Client: This site mixes exposed aromatic and aliphatic side chains with small polar groups, so a binder must cover greasy surface without stranding hydrogen-bonding partners. The target is a spore coat protein U domain-containing protein from Gallionellaceae.

Target sequence: MKKSLLTASILAAGLAFSGASQAVVVASSTLNVSATVAVDCAVTTTAVNFGSLTATQYSTASGNVSVTCTTGTPYTITLDGGLNSPNTGTRSMKHSVDGVSLAVYALTSDIGLITPWGDSGFASTYPWGGGVADTSNGAAQPHPVYGQASATSPLTNLPSPAGVYSDTVNVTVNY

Starting 71-residue minibinder: EKEEVVSFEEAIELLKDEPEISFHILMGFEPYMRYGPKDIEYRYYVEIDGQRYAAVFTKDGMRLVRLSKEQ

Computed backbone of the complex, before any changes:
């Protein structure tokens, strides 16, 4: 008590009675607090860009599929055949202007370019070249994609006409 | 010819320096697996550093075998 000491002589008896009221219980209860942390995955990719192709050269390139899941989540990454594979069975890039010419490419999970990176159609009967499996450590986990391409039509075996070729591959994280 | 299965690890090491051979293997394999009659075994023959190999395609996938002449 800073400045109330000048009037404290009678109030000293009041402090003696505060001990008698020490058992006063205030109303109390509990508040339940809860949350759920869901299992979740995110994926980012970088492009596979073969650069310049000719009919007499094969080009290699790589890209990345980076997956971040809740720690301890097992997952499998699958790649589809792209937009242009149904007629040939081979992944193909399409000429951006003529909309019909094709240039063949392949995608693998290994640097040796031998294990196709595909989807459940490969994995169900095939020890090589299905999806890529991992288990999350909570951080972004990189998975390199390796590719090779040729300026050759898979339908005709003739050289692909000059121009810009592209395809789109759907990446799925299965968890 | 005598056939010896090349392990997956050895196949990767062997083919990582042979991207054109790997690409031809994949060009045959991917359509075989997606659309081919998988009751028929397919073989694709290659030579690497004087040694003959076959990429063997079955319903269960691809394996590389080393070929040598029998004595």
């Amino acid at each position: 008590m800073k400045k109330s000491l000048l009037t404290a002589s009678i109030l000293a008896a009041g402090l003696a009675f505060s001990g008698a009221s020490q058992a006063v219980v205030v109303a109390s209860s509990t508040l339940n607090v809860s949350a759920t942390v869901a299992v979740d995955c995110a994926v980012t990719t970088t492009a596979v860009n073969f650069g310049s192709l000719t009919a007499t050269q094969y080009s290699t390139a790589s890209g990345n599929v980076s997956v971040t899941c809740t720690t301890g989540t097992p997952y499998t990454i699958t790649l589809d055949g792209g937009l242009n594979s149904p007629n040939t069975g081979t992944r193909s890039m399409k000429h951006s202007v003529d909309g019909v010419s094709l240039a063949v490419y392949a995608l693998t999970s290994d640097i040796g370019l031998i294990t196709p990176w595909g989807d459940s159609g490969f994995a169900s009967t095939y020890p090589w070249g299905g999806g890529v499996a991992d288990t999350s450590n909570g951080a972004a986990q990189p998975h390199p994609v390796y590719g090779q391409a040729s300026a050759t039509s898979p339908l005709t075996n003739l050289p692909s006409p000059a121009g810009v070729y592209s395809d789109t591959v759907n990446v799925t994280v299965n968890y | 010819e005598k056939e010896e299965v090349v392990s997956f690890e050895e196949a990767i090491e062997l083919l990582k320096d042979e991207p054109e051979i790997s690409f031809h293997i994949l060009m045959g394999f991917e359509p075989y697996m997606r659309y081919g009659p998988k009751d028929i075994e397919y073989r694709y023959y290659v030579e690497i550093d004087g040694q003959r190999y076959a990429a063997v395609f079955t319903k269960d996938g691809m394996r590389l075998v080393r070929l040598s002449k029998e004595q």

Consultant: Every structure and outcome we discuss is computed, not measured. The start has no reliable predicted pose. Each step makes substitutions in the best binder so far, the parent.

Client: What do H24I, E30D and P31G do?

Consultant: All lie in helix 2, with no known contacts. Predicted binding is weaker, and the pose stays uncertain. Glycine may leave the helix too flexible.

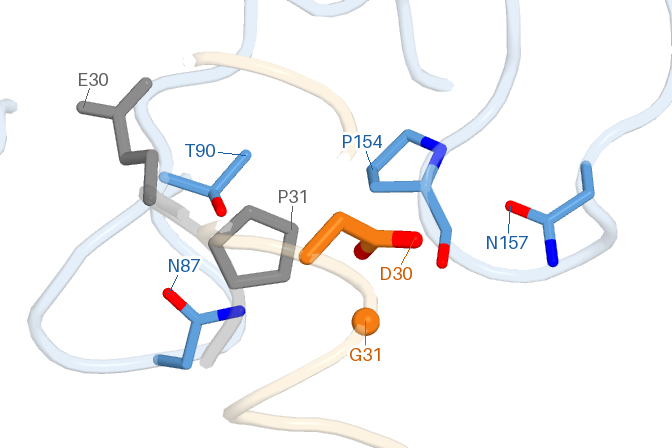
E30D and P31G (old binder overlaid on the new pose) with target N87 and T90; old side chains are gray, new ones orange and target residues blue. These views use one predicted model apiece and draw its polar contacts as dashes; a bond that most other predictions lack is treated as absent in the text.

Client: And A11V in helix 1 with F23M in helix 2?

Consultant: Enlarging the alanine while removing the ring is predicted to be harmful. No dependable contacts explain why.

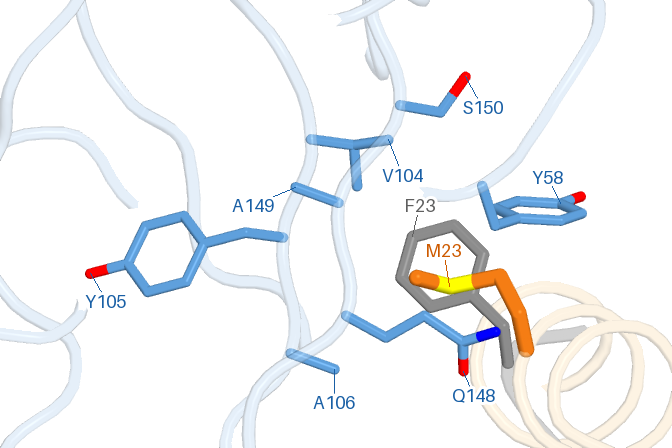
F23M with target Y58, V104 and Q148.

Client: What about E20D and R34M in helix 2, with D60N in a loop?

Consultant: These shorten one acid and remove two charges. Predicted affinity decreases, and placement remains unresolved.

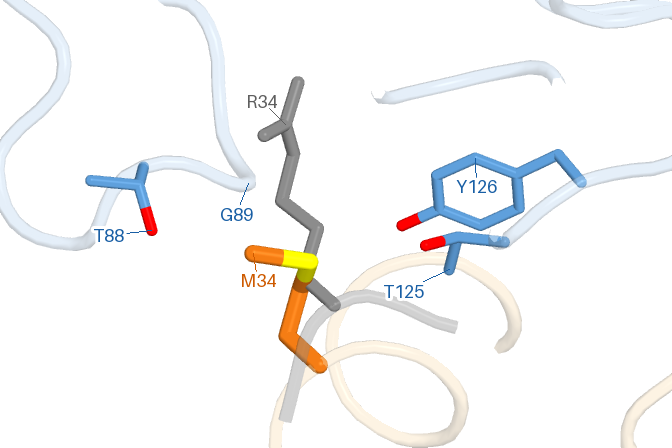
R34M, old binder overlaid on the new pose, with target G89, T125 and Y126.

Client: K16L in helix 1, with S22F and M27V in helix 2?

Consultant: Predicted binding weakens. The added hydrophobic surface brings no settled pose.

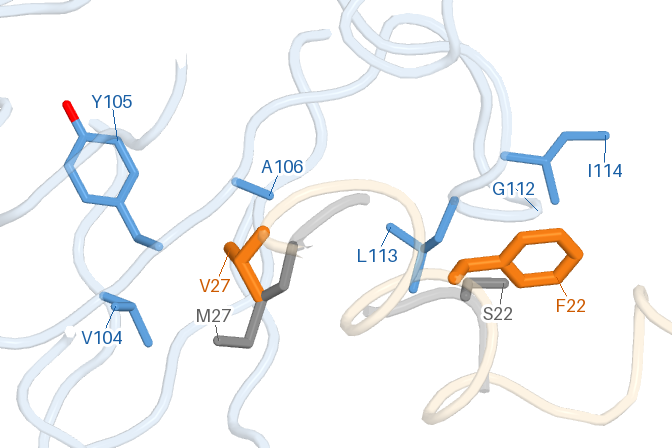
S22F and M27V with target Y105, L113 and I114.

Client: E20Q and E30P in helix 2, plus M62V in strand 4?

Consultant: The set is predicted to be harmful. Contacts remain unknown, though proline could distort the helix.

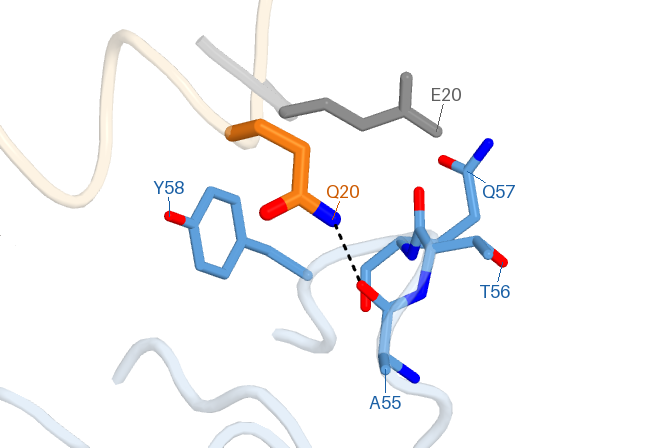
E20Q, old binder overlaid on the new pose, with target Q57 and Y58.

Client: F8E in helix 1 and M33R in helix 2?

Consultant: Two hydrophobic residues become charged, and predicted affinity falls. With neither design reliably placed, the cause is unclear.

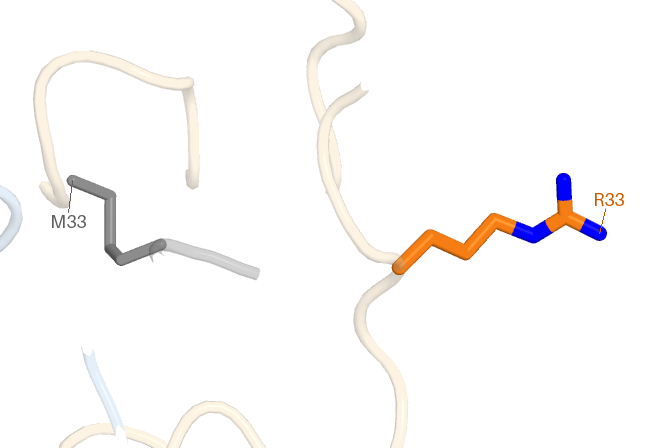
M33R, with the old binder overlaid on the new pose.

Client: F8L in helix 1, with F29Y and E30D in helix 2?

Consultant: The old residues have no known partners. Predicted binding is stronger, and this becomes the parent. A pose emerges with binder Y29 against target Y126 and P127, while L8 grazes target I114 and T115, and D30 grazes target Y126. Ring packing plausibly helps, but no substitution is tested alone.

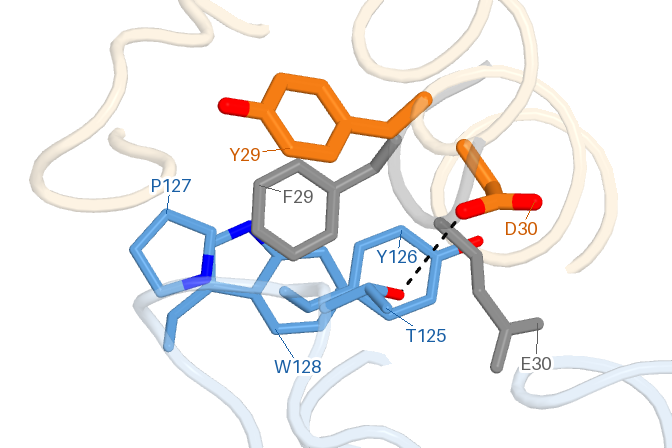
E30D and F29Y, old binder overlaid on the new pose, with target Y126 and P127.

Client: A11E, F23M and, in strand 4, G61A?

Consultant: Binder F23 rests on target Y58 and Q148; A11 skims target I114, and G61 skims target P127 and W128. Predicted affinity decreases. The pose becomes uncertain, perhaps through losing the ring or putting charge beside a greasy patch.

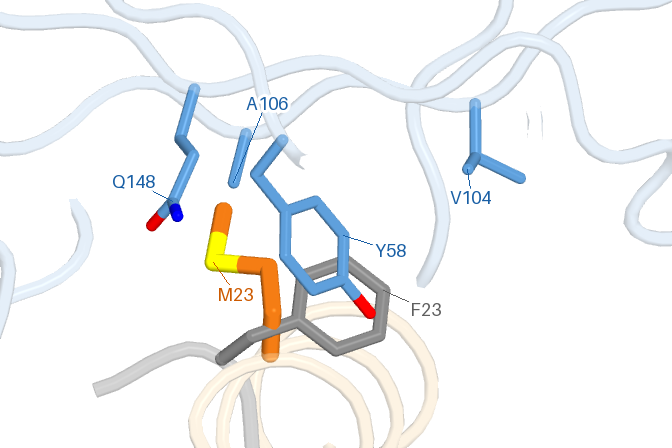
F23M with target Y58, V104, A106 and Q148.

Client: F23W, M33I and, in strand 2, V46F?

Consultant: Only F23 steadily touches the target, at Y58 and Q148. Predicted binding is much stronger, and all three carry forward. W23 keeps those partners and adds target V104, Y105 and A149, so the larger indole probably covers these strands better. I33 and F46 make no lasting contact, but could contribute through the fold.

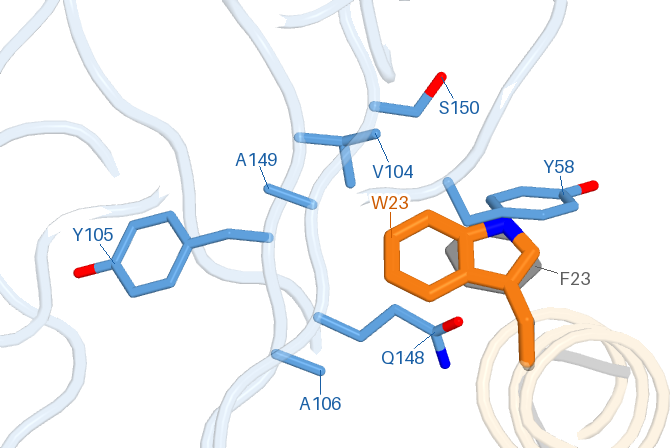
F23W with target Y58, V104, Y105, Q148 and A149.

Client: W23S, L26M and D30S, all in helix 2?

Consultant: W23 covers that strand patch, L26 meets target T108, L113, I114 and P116, and D30 hydrogen-bonds to target N87 and touches G89. Predicted affinity drops sharply. S23 retains target Y58 and hydrogen-bonds to Q148, M26 meets target I114, P116 and Y126, and S30 disengages. Binder M27 gains contacts, but P19 loses its backbone hydrogen bond to target Q148. Losing the indole is a likely cost.

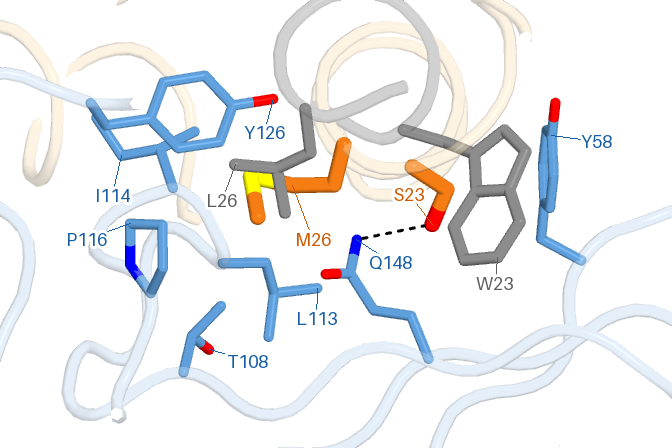
L26M and W23S with target Y58, I114, P116 and Q148.

Client: L8M, L26F and D30E?

Consultant: L8 lies against target W128; L26 and D30 have the partners just described. This step is predicted to be harmful. M8 moves to target I114, F26 trades target L113 and I114 for A106 and Y126, and E30 hydrogen-bonds to target T90 and touches Y126. Binder W23 loses target Y105, suggesting that extra bulk may displace the helix.

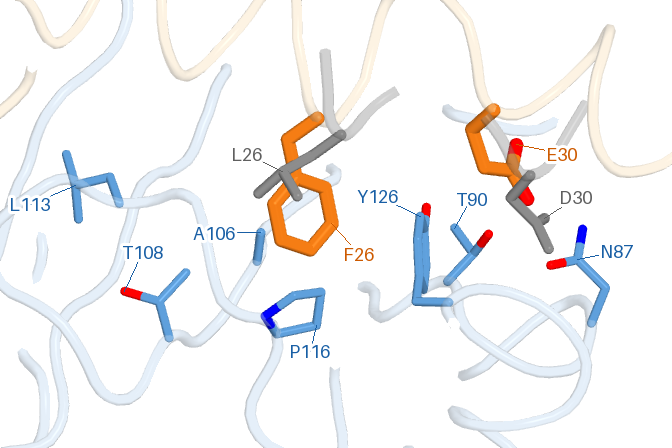
L26F and D30E with target T90, A106, P116 and Y126.

Client: How about A11Y and S22L?

Consultant: A11 contacts target W128, while S22 hydrogen-bonds to the target's G112 backbone and touches L113. Predicted binding is far weaker, with no trustworthy pose. Leucine's side chain cannot make that bond, and either larger residue might crowd the interface.

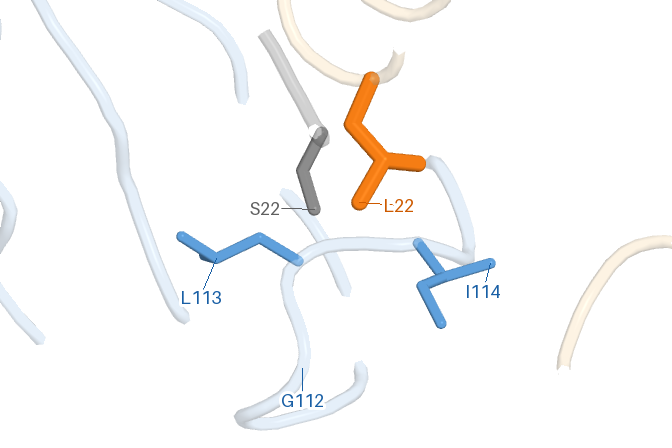
S22L with target G112, L113 and I114.

Client: V6L in a loop, with S22N and Y29H?

Consultant: V6 brushes target W128, S22 bonds to target G112, and Y29 leans on target T125 and Y126. The combination is predicted to be very harmful, and the pose is lost. Asparagine may not fit serine's bonding geometry, and histidine offers less ring surface.

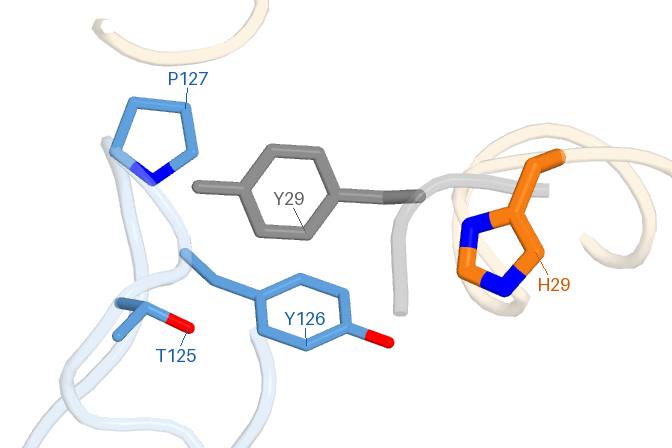
Y29H, variant overlaid on the earlier pose, with target T125, Y126 and P127.

Client: I12Y in helix 1, with W23S and Y29L?

Consultant: I12 touches target D110 and I114, W23 the strand patch, and Y29 target T125 and Y126. Predicted affinity decreases greatly. No reliable pose remains, possibly because two interface rings disappear together.

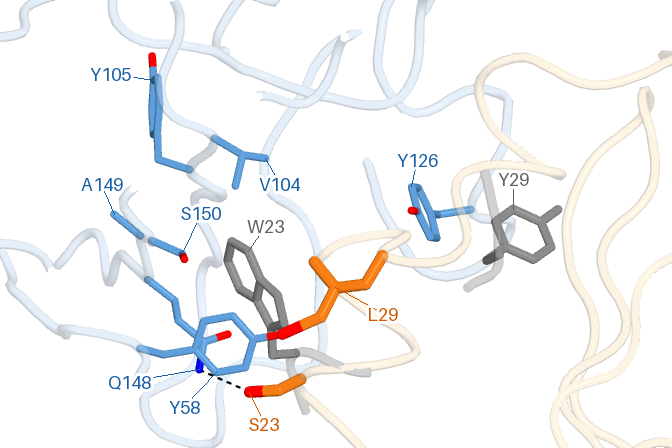
W23S and Y29L with target Y58, Y105, Y126 and Q148.

Client: D30E and I33Q?

Consultant: D30 engages target N87 and G89; I33 has no steady partner. Predicted affinity increases greatly, making this the parent. Both new residues contact target T125, and Q33 hydrogen-bonds to the target's S124 backbone. Binder Y29 gains target P127, and M62 gains target I114. Longer polar side chains may suit this target helix, although D30E also appears in an unfavorable set, so credit stays with the pair.

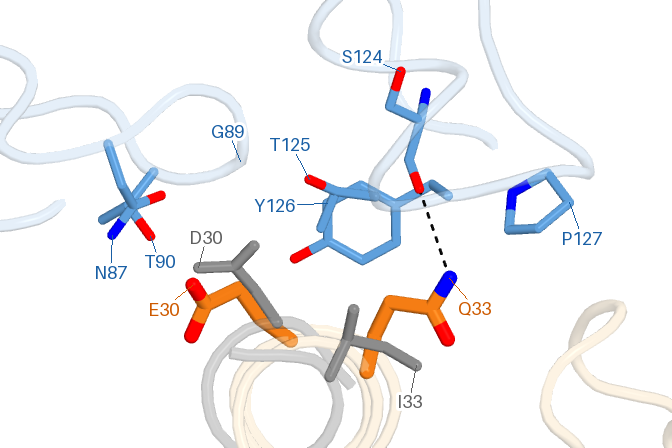
D30E and I33Q with target N87, S124 and T125.

Client: E20M and I25L, both in helix 2?

Consultant: E20 sits against target Y58, and I25 against target I114. Predicted binding is much weaker. M20 only grazes target Y58 and Q148, and L25 only grazes I114. Helix 1 gains contacts, but Y29 and E30 lose some packing and Q33 loses its bond to target S124. The changed shapes may shift helix 2.

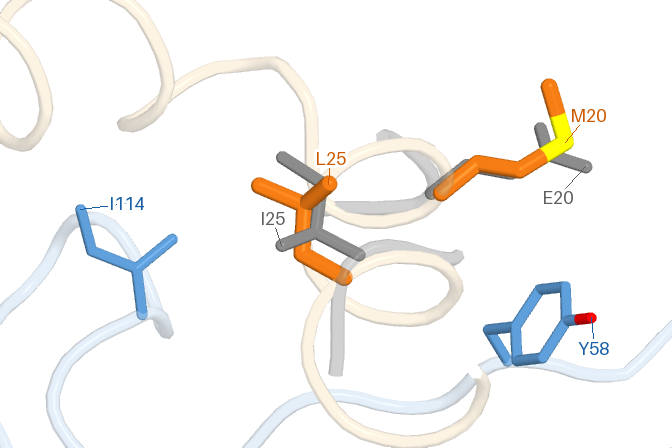
E20M and I25L with target Y58 and I114.

Client: W23F, H24F and M62I?

Consultant: W23 spans the strand patch, now including target S150; H24 brushes target Y58, and M62 contacts target I114 and W128. The step is predicted to be strongly harmful. F23 keeps only target Y58, V104 and Q148, F24 has no steady partner, and I62 keeps only target W128. Binder Y29 also loses packing, while L8, E30 and Q33 form new contacts. Reduced coverage probably outweighs those gains.

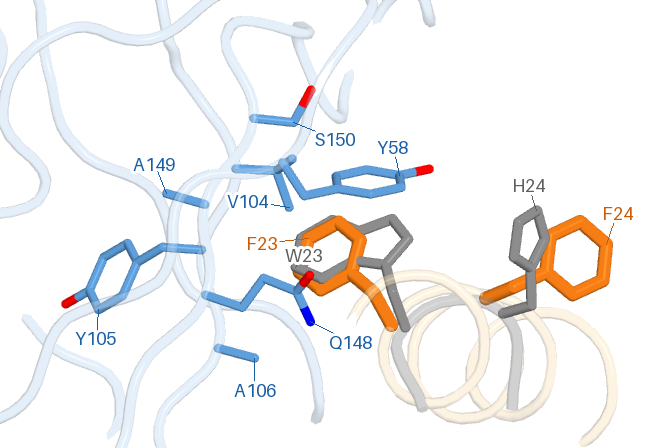
W23F and H24F with target Y58, V104, Y105 and Q148.

Client: Which design comes out best overall?

Consultant: The one carrying F8L, F23W, F29Y, M33Q and V46F, with position 30 back at glutamate. Its predicted binding is far stronger than the start's, and its interface is modelled with confidence.

Final sequence: EKEEVVSLEEAIELLKDEPEISWHILMGYEPYQRYGPKDIEYRYYFEIDGQRYAAVFTKDGMRLVRLSKEQ

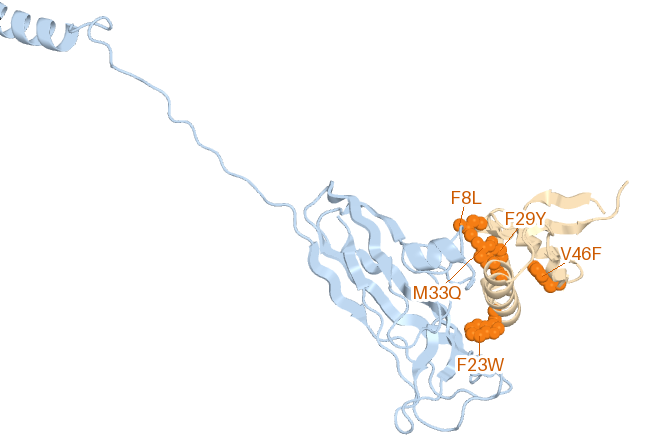
The final complex, target pale blue and binder pale orange, with side chains that differ from the start as orange spheres.

Client: So what does this target want from a binder?

Consultant: The predictions favor an interface carried by helix 2, though grouped substitutions make each preference an inference. They favor tryptophan at binder position 23, across target Y58, V104, Y105 and Q148 to S150, and tyrosine at 29, against target Y126 to W128. Aliphatic I25 and L26, supported by binder L15 and M62, cover the greasy patch around target I114.

Among polar residues, they favor a small serine at 22 and a glutamine at 33, bonding to the target backbone at G112 and S124. Glutamates at 20 and 30 lie against target Y58 and T125, and the binder's P19 backbone bonds to target Q148.

They disfavor sets that shrink the rings at 23 or 29, enlarge 11, 22 or 26, or reshape 20 and 25. Extra hydrophobicity is no substitute for matching this surface's shape and backbone hydrogen bonds.